Side-chain replacements in a minibinder against a Borrelia cytosolic protein

The surface covered by the binder was a largely nonpolar patch with polar edges, formed by helices and an adjoining loop of a cytosolic protein from Borrelia. All structures and outcomes were computed rather than measured, so every effect on binding should be read as a prediction.

Target sequence: MDLQIDNQFNSVFKQDLALTNGINEQKQRLFIFLKTPKGSIKNAPHWGFDYDLAARFAKTSSLTQIKTYLSNIIQDLRIDAINIETTIINKKLNITFEFANDTLNMEIKI

Starting design, a 75-residue minibinder: SPEEEKLEKEMEELIDEVIEALEKELGIEKFSPEQEEALRKMMRQNASFIASMGPDSREQALEANVTIYKILLEN

Backbone model:
Amino acid sequence: MDLQIDNQFNSVFKQDLALTNGINEQKQRLFIFLKTPKGSIKNAPHWGFDYDLAARFAKTSSLTQIKTYLSNIIQDLRIDAINIETTIINKKLNITFEFANDTLNMEIKI
Amino acid sequence: SPEEEKLEKEMEELIDEVIEALEKELGIEKFSPEQEEALRKMMRQNASFIASMGPDSREQALEANVTIYKILLEN
Repeated sequence: MDLQIDNQFNSVFKQDLALTNGINEQKQRLFIFLKTPKGSIKNAPHWGFDYDLAARFAKTSSLTQIKTYLSNIIQDLRIDAINIETTIINKKLNITFEFANDTLNMEIKI
Repeated sequence: SPEEEKLEKEMEELIDEVIEALEKELGIEKFSPEQEEALRKMMRQNASFIASMGPDSREQALEANVTIYKILLEN
């Protein structure tokens, strides 16, 4: 058994179990979208998170454009996030999606 | 209803094929029972979402699901 594949599966399995607790169908949809790079699905090349676009906005400190892109995503996926926080710290873009009693966090290297 | 039973059966058959493709592509002879159950649960919860965002045929749906879950398992 390939130890690397087992370790990767255990990481996903534990993370997915945490995401399936409570009111988390929406978080799971957002998680899947954010983890799927735009262009990776051949017959749906526009589906997925545009990491290149987000990184370009972050490098030019265009936080309003980042928030607009993220707002369009949660609207398109029908996600009831109540707020989106973005910060740039030490060449990393940090994104937090806030729900009523929960959060989903993402970090992007710039 | 008979329509719902047919759709559920078609979804389970698709999930069977996705799991077999993942085992082949990842070089795994067989997922453990716990791993398979977690994958099936996640695939069932998200099948409609993935289908609604891209694929227009069963073959395209299979390809999209294999791509997405391979990414999740590799990253």

The binder met the target mainly through its second and third helices. Helix 2 lay across target Phe9, Phe13, Gln28, Ile32 and Trp47, while helix 3 ran along the target loop from Asn43 to Pro37 and ended near Gln8. Each mutant was made from, and compared with, the working design, meaning the best design up to that point.

1. K41Q gave a higher predicted affinity and became the working design. Neither lysine nor glutamine at this helix 2 position held a steady contact with the target, and the backbone of binder Leu73 and Glu74 lost its hydrogen bonding to target Gln8. The contacts did not explain the gain.

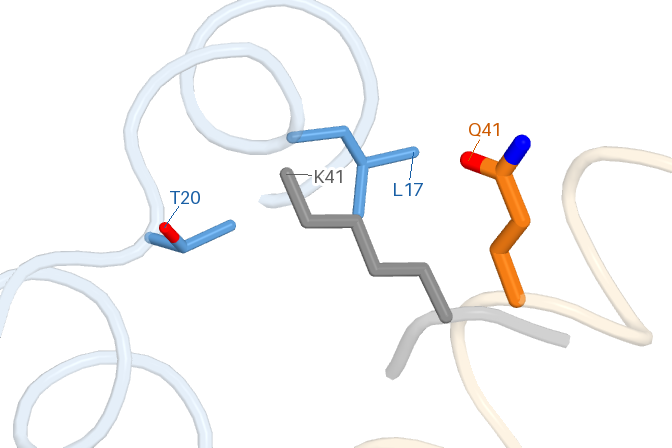
K41Q near target Leu17 and Thr20, with the old side chain in gray, the new one in orange and target residues in blue. These views use one predicted model apiece and draw its polar contacts as dashes; the discussion ignores those that don't recur across predictions.

2. M53L, in helix 2, made the design far less likely to bind, by the model. Methionine had rested against target Ile41 and Trp47, whereas the mutant could not be placed with confidence. Leucine is similarly nonpolar, so its branched, less adaptable shape may have been the difficulty.

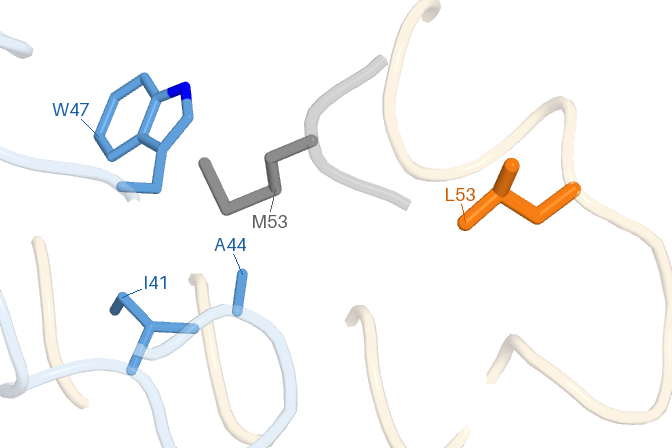
M53L, laid onto the earlier design's pose, with target Ile41, Ala44 and Trp47.

3. With N46D, in helix 2, predicted affinity was much lower. Asparagine had hydrogen-bonded to target Gln28 and lain against Gln28 and Ile32. Aspartate only grazed them, and the binder shifted, taking its Phe49 off target Ile32. Exchanging a neutral hydrogen-bond donor for a negative charge probably suited this partly nonpolar site poorly.

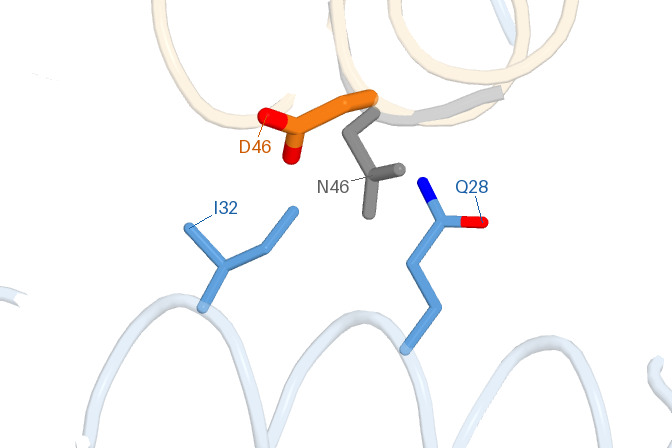
N46D with target Gln28 and Ile32, the old binder laid onto the new pose.

4. M53R lowered predicted affinity sharply. Arginine kept the contact with target Trp47 and reached Asp76, but gave up Ile41. New hydrogen bonds elsewhere, from binder Gln35 to target Asp6 and binder Glu63 to target Asn43, did not compensate. A long, charged side chain may have been costly to bury here.

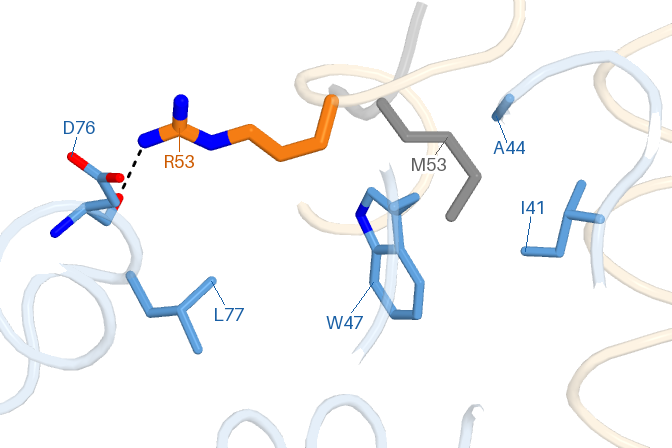
M53R among target Ile41, Ala44, Trp47, Asp76 and Leu77.

5. The helix 2 mutant F49L was more likely to bind, by the model, and was carried forward. Leucine retained the ring's contacts with target Arg29, Ile32 and Trp47 but lost Leu77. Binder Thr67 newly met target Ser40, and binder Ile68 met target Ile32, suggesting that the smaller side chain let helix 3 settle closer.

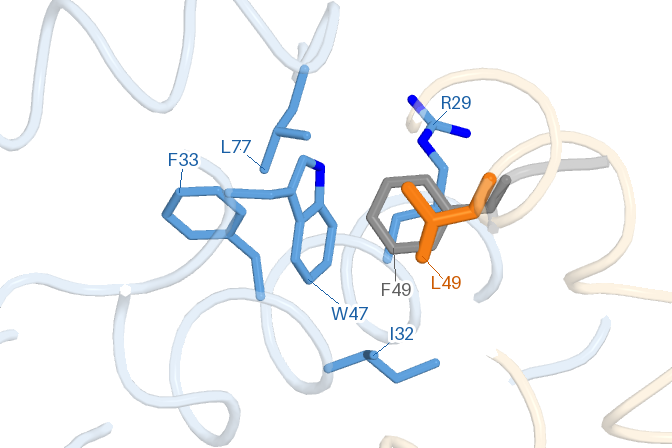
F49L with target Arg29, Ile32, Phe33, Trp47 and Leu77.

6. E20K, A38K, M53A and P55L together raised predicted affinity, and all were kept. Position 20, in helix 1, made no lasting target contact. In helix 2, Lys38 lay against target Phe13 where alanine had met Phe9, and Ala53 kept Trp47 but lost Ile41. At loop position 55, a faint contact moved from target Asn43 to Ala44. Binder Ala64 and Ile68 gained target Ile41 and Trp47, respectively, and binder Glu63 hydrogen-bonded to target Asn43. Alanine at 53 may have left room for helix 3 that leucine and arginine did not, although no replacement was isolated.

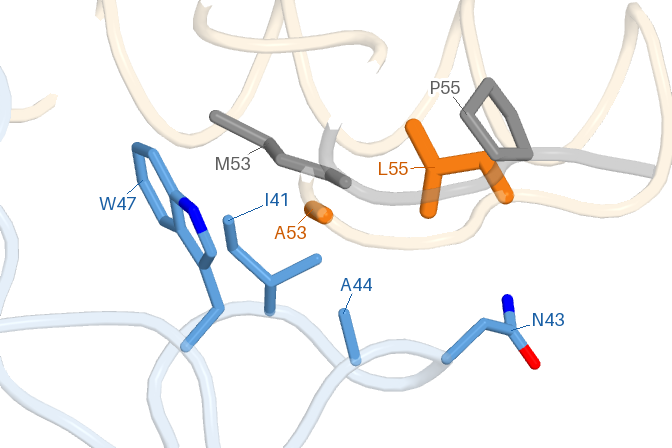
M53A and P55L beside target Ile41, Asn43, Ala44 and Trp47.

7. Predicted affinity was lower with L73F, at the end of helix 3. Leucine had sat against target Phe9, while phenylalanine lost that contact and only brushed Phe13. The larger, rigid ring apparently could not use the same space.

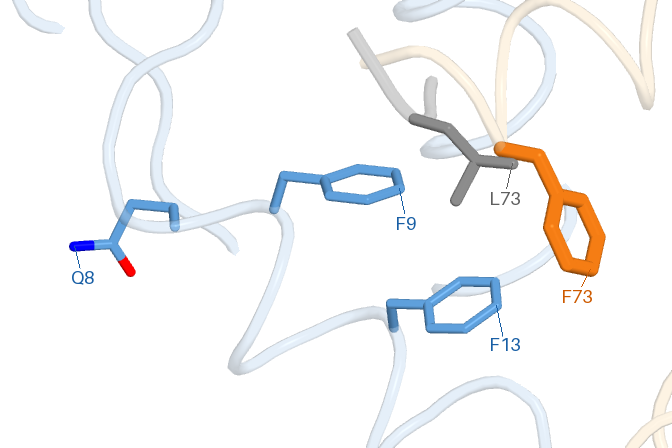
L73F with target Gln8, Phe9 and Phe13.

8. E74Q, in helix 3, left predicted affinity about the same and was not kept. Glutamate and glutamine each made only marginal contact with target Gln8, so the charge here seemed to matter little.

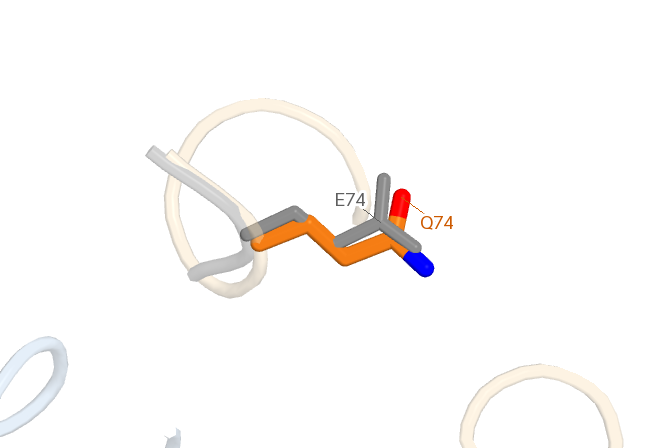
E74Q, with no target residue close enough to be drawn.

9. The mutant combining N46Q, S48P and A61K was more likely to bind, by the model, and became the working design. Gln46 preserved the hydrogen bond to target Gln28 and the packing against Gln28 and Ile32. Being longer than asparagine, it also reached Arg29 and hydrogen-bonded to the side chain and backbone of Glu25. Positions 48 (helix 2) and 61 (helix 3) had no stable target contact before or after. Elsewhere, binder Ser52 gained a hydrogen bond to target Trp47, and binder Leu55 met target Asn43. The longer amide was a plausible contributor, but it was not tested alone.

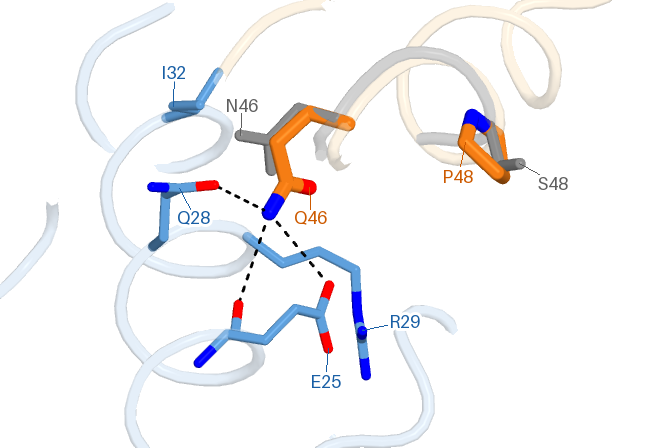
N46Q and S48P with target Glu25, Gln28, Arg29 and Ile32.

10. Q46H resulted in lower predicted affinity. Histidine still contacted target Glu25, Gln28, Arg29 and Ile32 and kept the hydrogen bond to Gln28, but those to Glu25 disappeared, and binder Met42 lost touch with Gln28. The ring probably filled the site without matching the bonding geometry of a flexible amide.

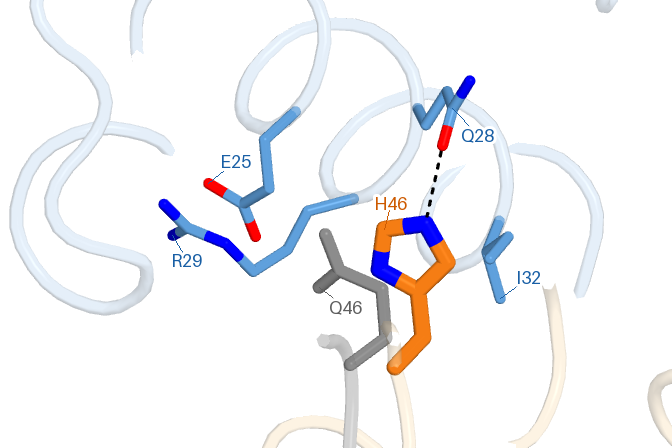
Q46H with target Glu25, Gln28, Arg29 and Ile32.

11. M42R, E74Y and N75Y made the design much less likely to bind, by the model, and no reliable pose emerged. Met42, in helix 2, had nestled among target Phe13, Gln28 and Ile32. The backbone of binder Glu74 had bonded to target Gln8, and the terminal Asn75 had skimmed Gln8 and Lys35. A charge in the mostly nonpolar methionine site was a likely cause, though the tyrosines could have contributed.

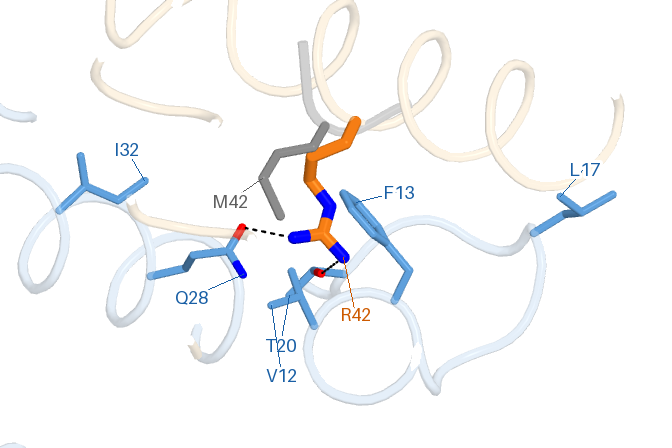
M42R among target Val12, Phe13, Leu17, Thr20, Gln28 and Ile32.

12. Q35A, in helix 2, lowered predicted affinity. Alanine stayed against target Phe9 but could not replace glutamine's hydrogen bond to Asp6, and binder Gln46 lost its bond to the side chain of target Glu25. The amide may have helped hold the whole helix in register.

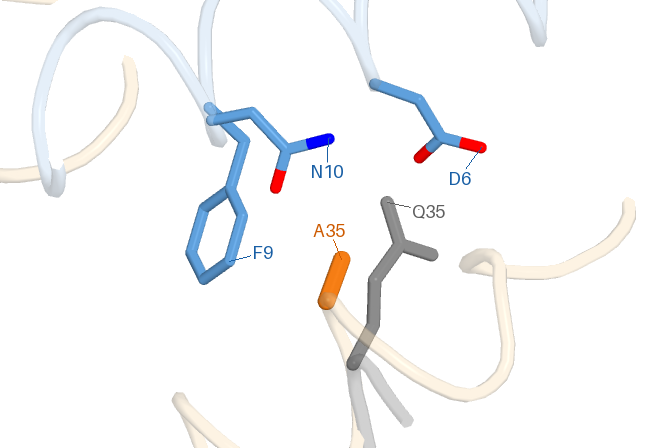
Q35A beside target Asp6, Phe9 and Asn10.

13. With Q60D, E63D and E74Q, all in helix 3, predicted affinity was essentially unchanged, and the working design stood. Asp60 added a hydrogen bond to target Asn43, which glutamine had only leaned against, while Asp63 lost glutamate's bond to Asn43 and barely reached Lys42. Position 74 lost its backbone bond to target Gln8, and binder Thr67 gained target Ile41. Gains and losses may have cancelled.

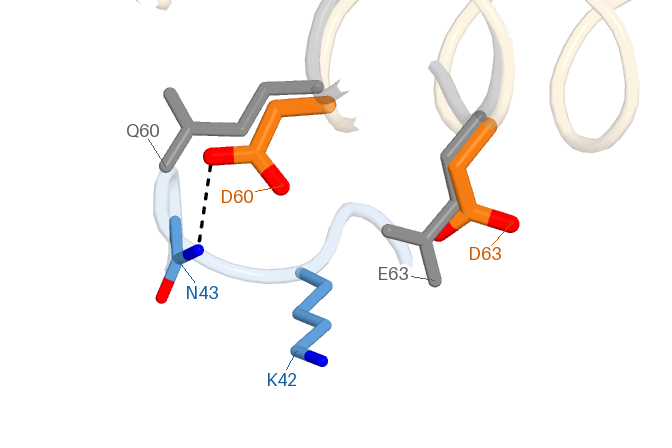
Q60D and E63D with target Lys42 and Asn43.

14. K38M, I68N, I71W and E74H gave a far lower predicted affinity, and the binder's placement became uncertain. In the working design, Lys38 had covered target Phe13, Ile68 had met Ile41 and Trp47, Ile71 had met Pro37, and the Glu74 backbone had bonded to Gln8. A polar group at 68 or a bulky ring at 71 could have spoiled the nonpolar face of helix 3, but the effects were not separable.

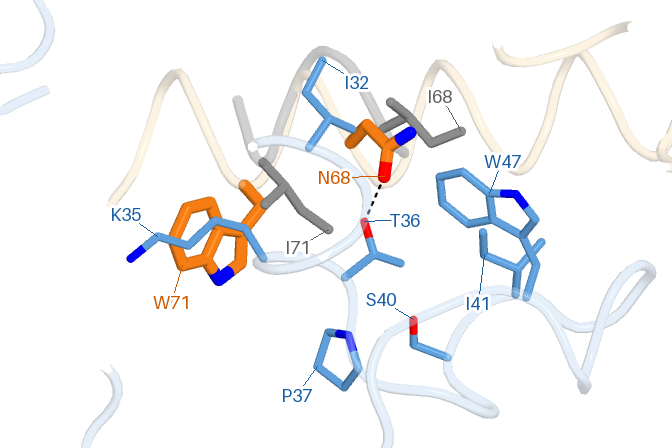
I68N and I71W with target residues including Pro37, Ile41 and Trp47.

15. By the model, the mutant carrying F31M, Q45H and S52Y was far less likely to bind. Binder loop position 31 had no steady target contact in either form. In helix 2, His45 lay against target Thr20 where glutamine had met Glu25, and Tyr52 lost serine's hydrogen bond to Trp47 without finding another partner. Binder Gln46 also lost its bond to the Glu25 side chain. These polar losses may together have loosened helix 2.

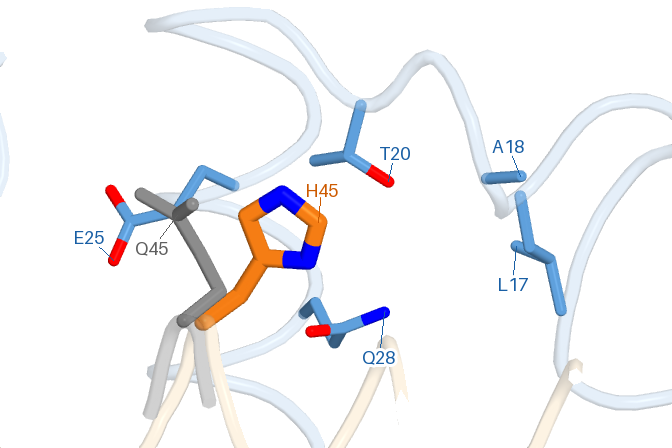
Q45H with target Leu17, Ala18, Thr20, Glu25 and Gln28.

16. Predicted affinity was lower after Q35L, Q45H and N75L. Leu35 gave up the contacts with target Asp6 and Phe9, His45 scarcely reached target Glu25, and binder Gln46 again lost its bond to that side chain. Closer packing of Leu75 against target Lys35 apparently fell short of offsetting this.

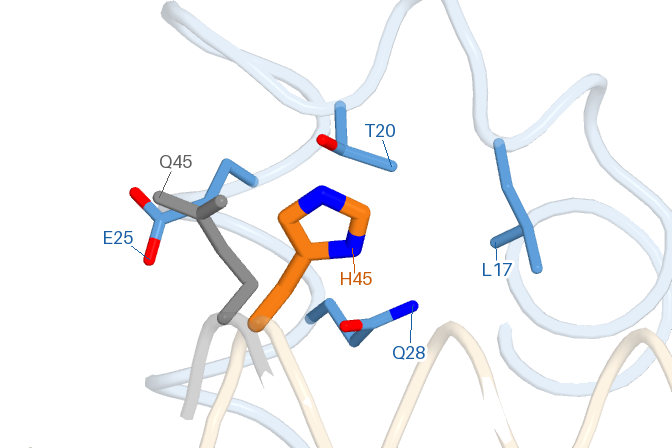
Q45H with target Leu17, Thr20, Glu25 and Gln28.

17. L26I, K30L, F31A and N75K led to a much lower predicted affinity. Binder positions 26 (helix 1) and 30 (loop) lost light contacts with target Ile5 and Met1, respectively, and position 31 still had no steady partner. Lys75 grazed target Lys14 instead of Gln8 and Lys35. The binder shifted, and its Gln46 lost the bond to the backbone of target Glu25. The weak original contacts did not account for so large an effect.

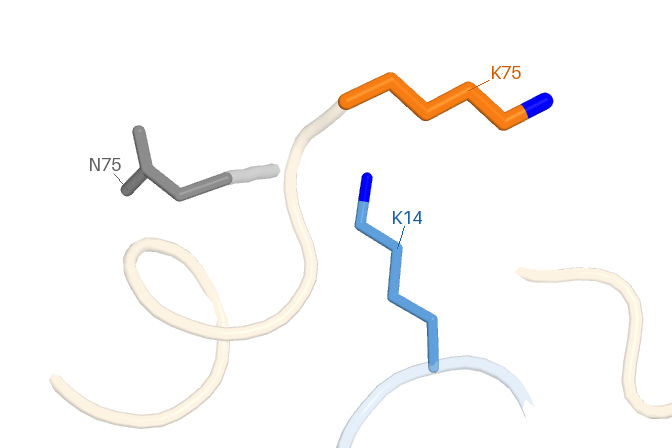
N75K near target Lys14, the old binder laid onto the new pose.

18. Q35E left the design less likely to bind, by the model. Glutamate lay against target Phe13, abandoning Phe9 and the hydrogen bond to Asp6. Binder Met42 lost Phe13, and binder Gln46 lost its bond to the side chain of target Glu25. Since glutamate and glutamine are similar in size, repulsion from Asp6 and loss of the donor group were reasonable explanations.

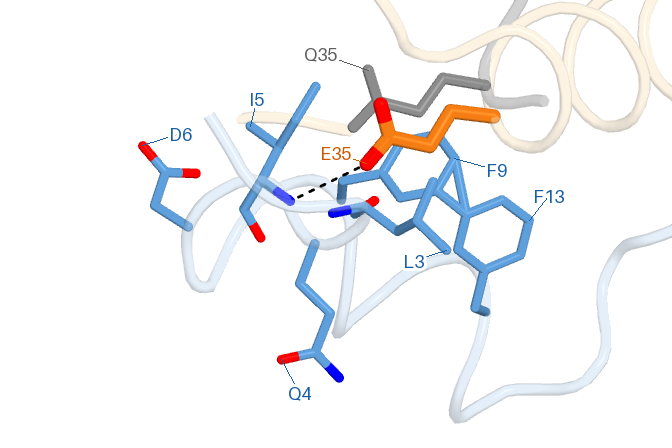
Q35E with target residues including Asp6, Phe9 and Phe13.

19. For K30W, Q35F, M42F and S52V, predicted affinity was far lower, and the model found no dependable arrangement of the complex. Binder Lys30 had only brushed target Met1, but Gln35 and Ser52 had hydrogen-bonded to target Asp6 and Trp47, which the new side chains could not do. A ring at 42 may also have crowded the site among target Phe13, Gln28 and Ile32. No single cause could be assigned.

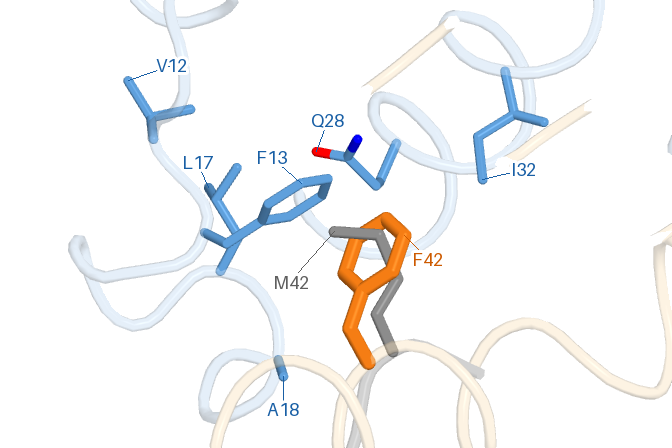
M42F among target Val12, Phe13, Leu17, Ala18, Gln28 and Ile32.

The best design overall was mutant 9, whose predicted affinity was far higher than that of the starting design and whose interface was modelled with confidence. It carried E20K, A38K, K41Q, N46Q, S48P, F49L, M53A, P55L and A61K.

Final design: SPEEEKLEKEMEELIDEVIKALEKELGIEKFSPEQEEKLRQMMRQQAPLIASAGLDSREQKLEANVTIYKILLEN

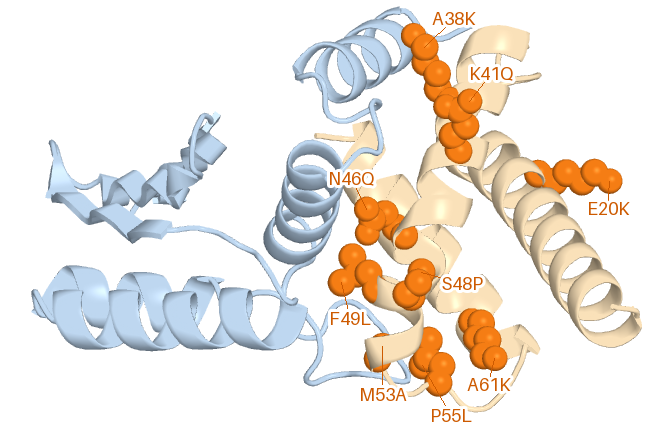
The whole final complex, with the target in pale blue, the binder in pale orange and side chains that differ from the start as orange spheres.

Against this target, the predictions favored a nonpolar center built from moderately sized side chains. Binder Met42 and Leu49 flanked target Ile32, Ala53 and Ile68 met Trp47, Ile71 and Leu72 covered Pro37 and Lys35, and Leu39 and Leu73 met Phe9. Single replacements supported leucine over phenylalanine at 49 and 73, whereas the evidence for Met42, Ala53, Ile68 and Ile71 came from combined mutants.

Around that center, the predictions favored neutral hydrogen-bonding groups on helix 2: glutamine at 35 for target Asp6, glutamine at 46 for target Glu25 and Gln28 and, less directly tested, serine at 52 for target Trp47. Conservative polar changes at binder positions 60, 63 and 74 appeared tolerable. The predictions disfavored acidic residues at 35 and 46, alanine at 35, histidine at 46, leucine or arginine at 53, and combinations that put charged, polar or bulky groups into the nonpolar center.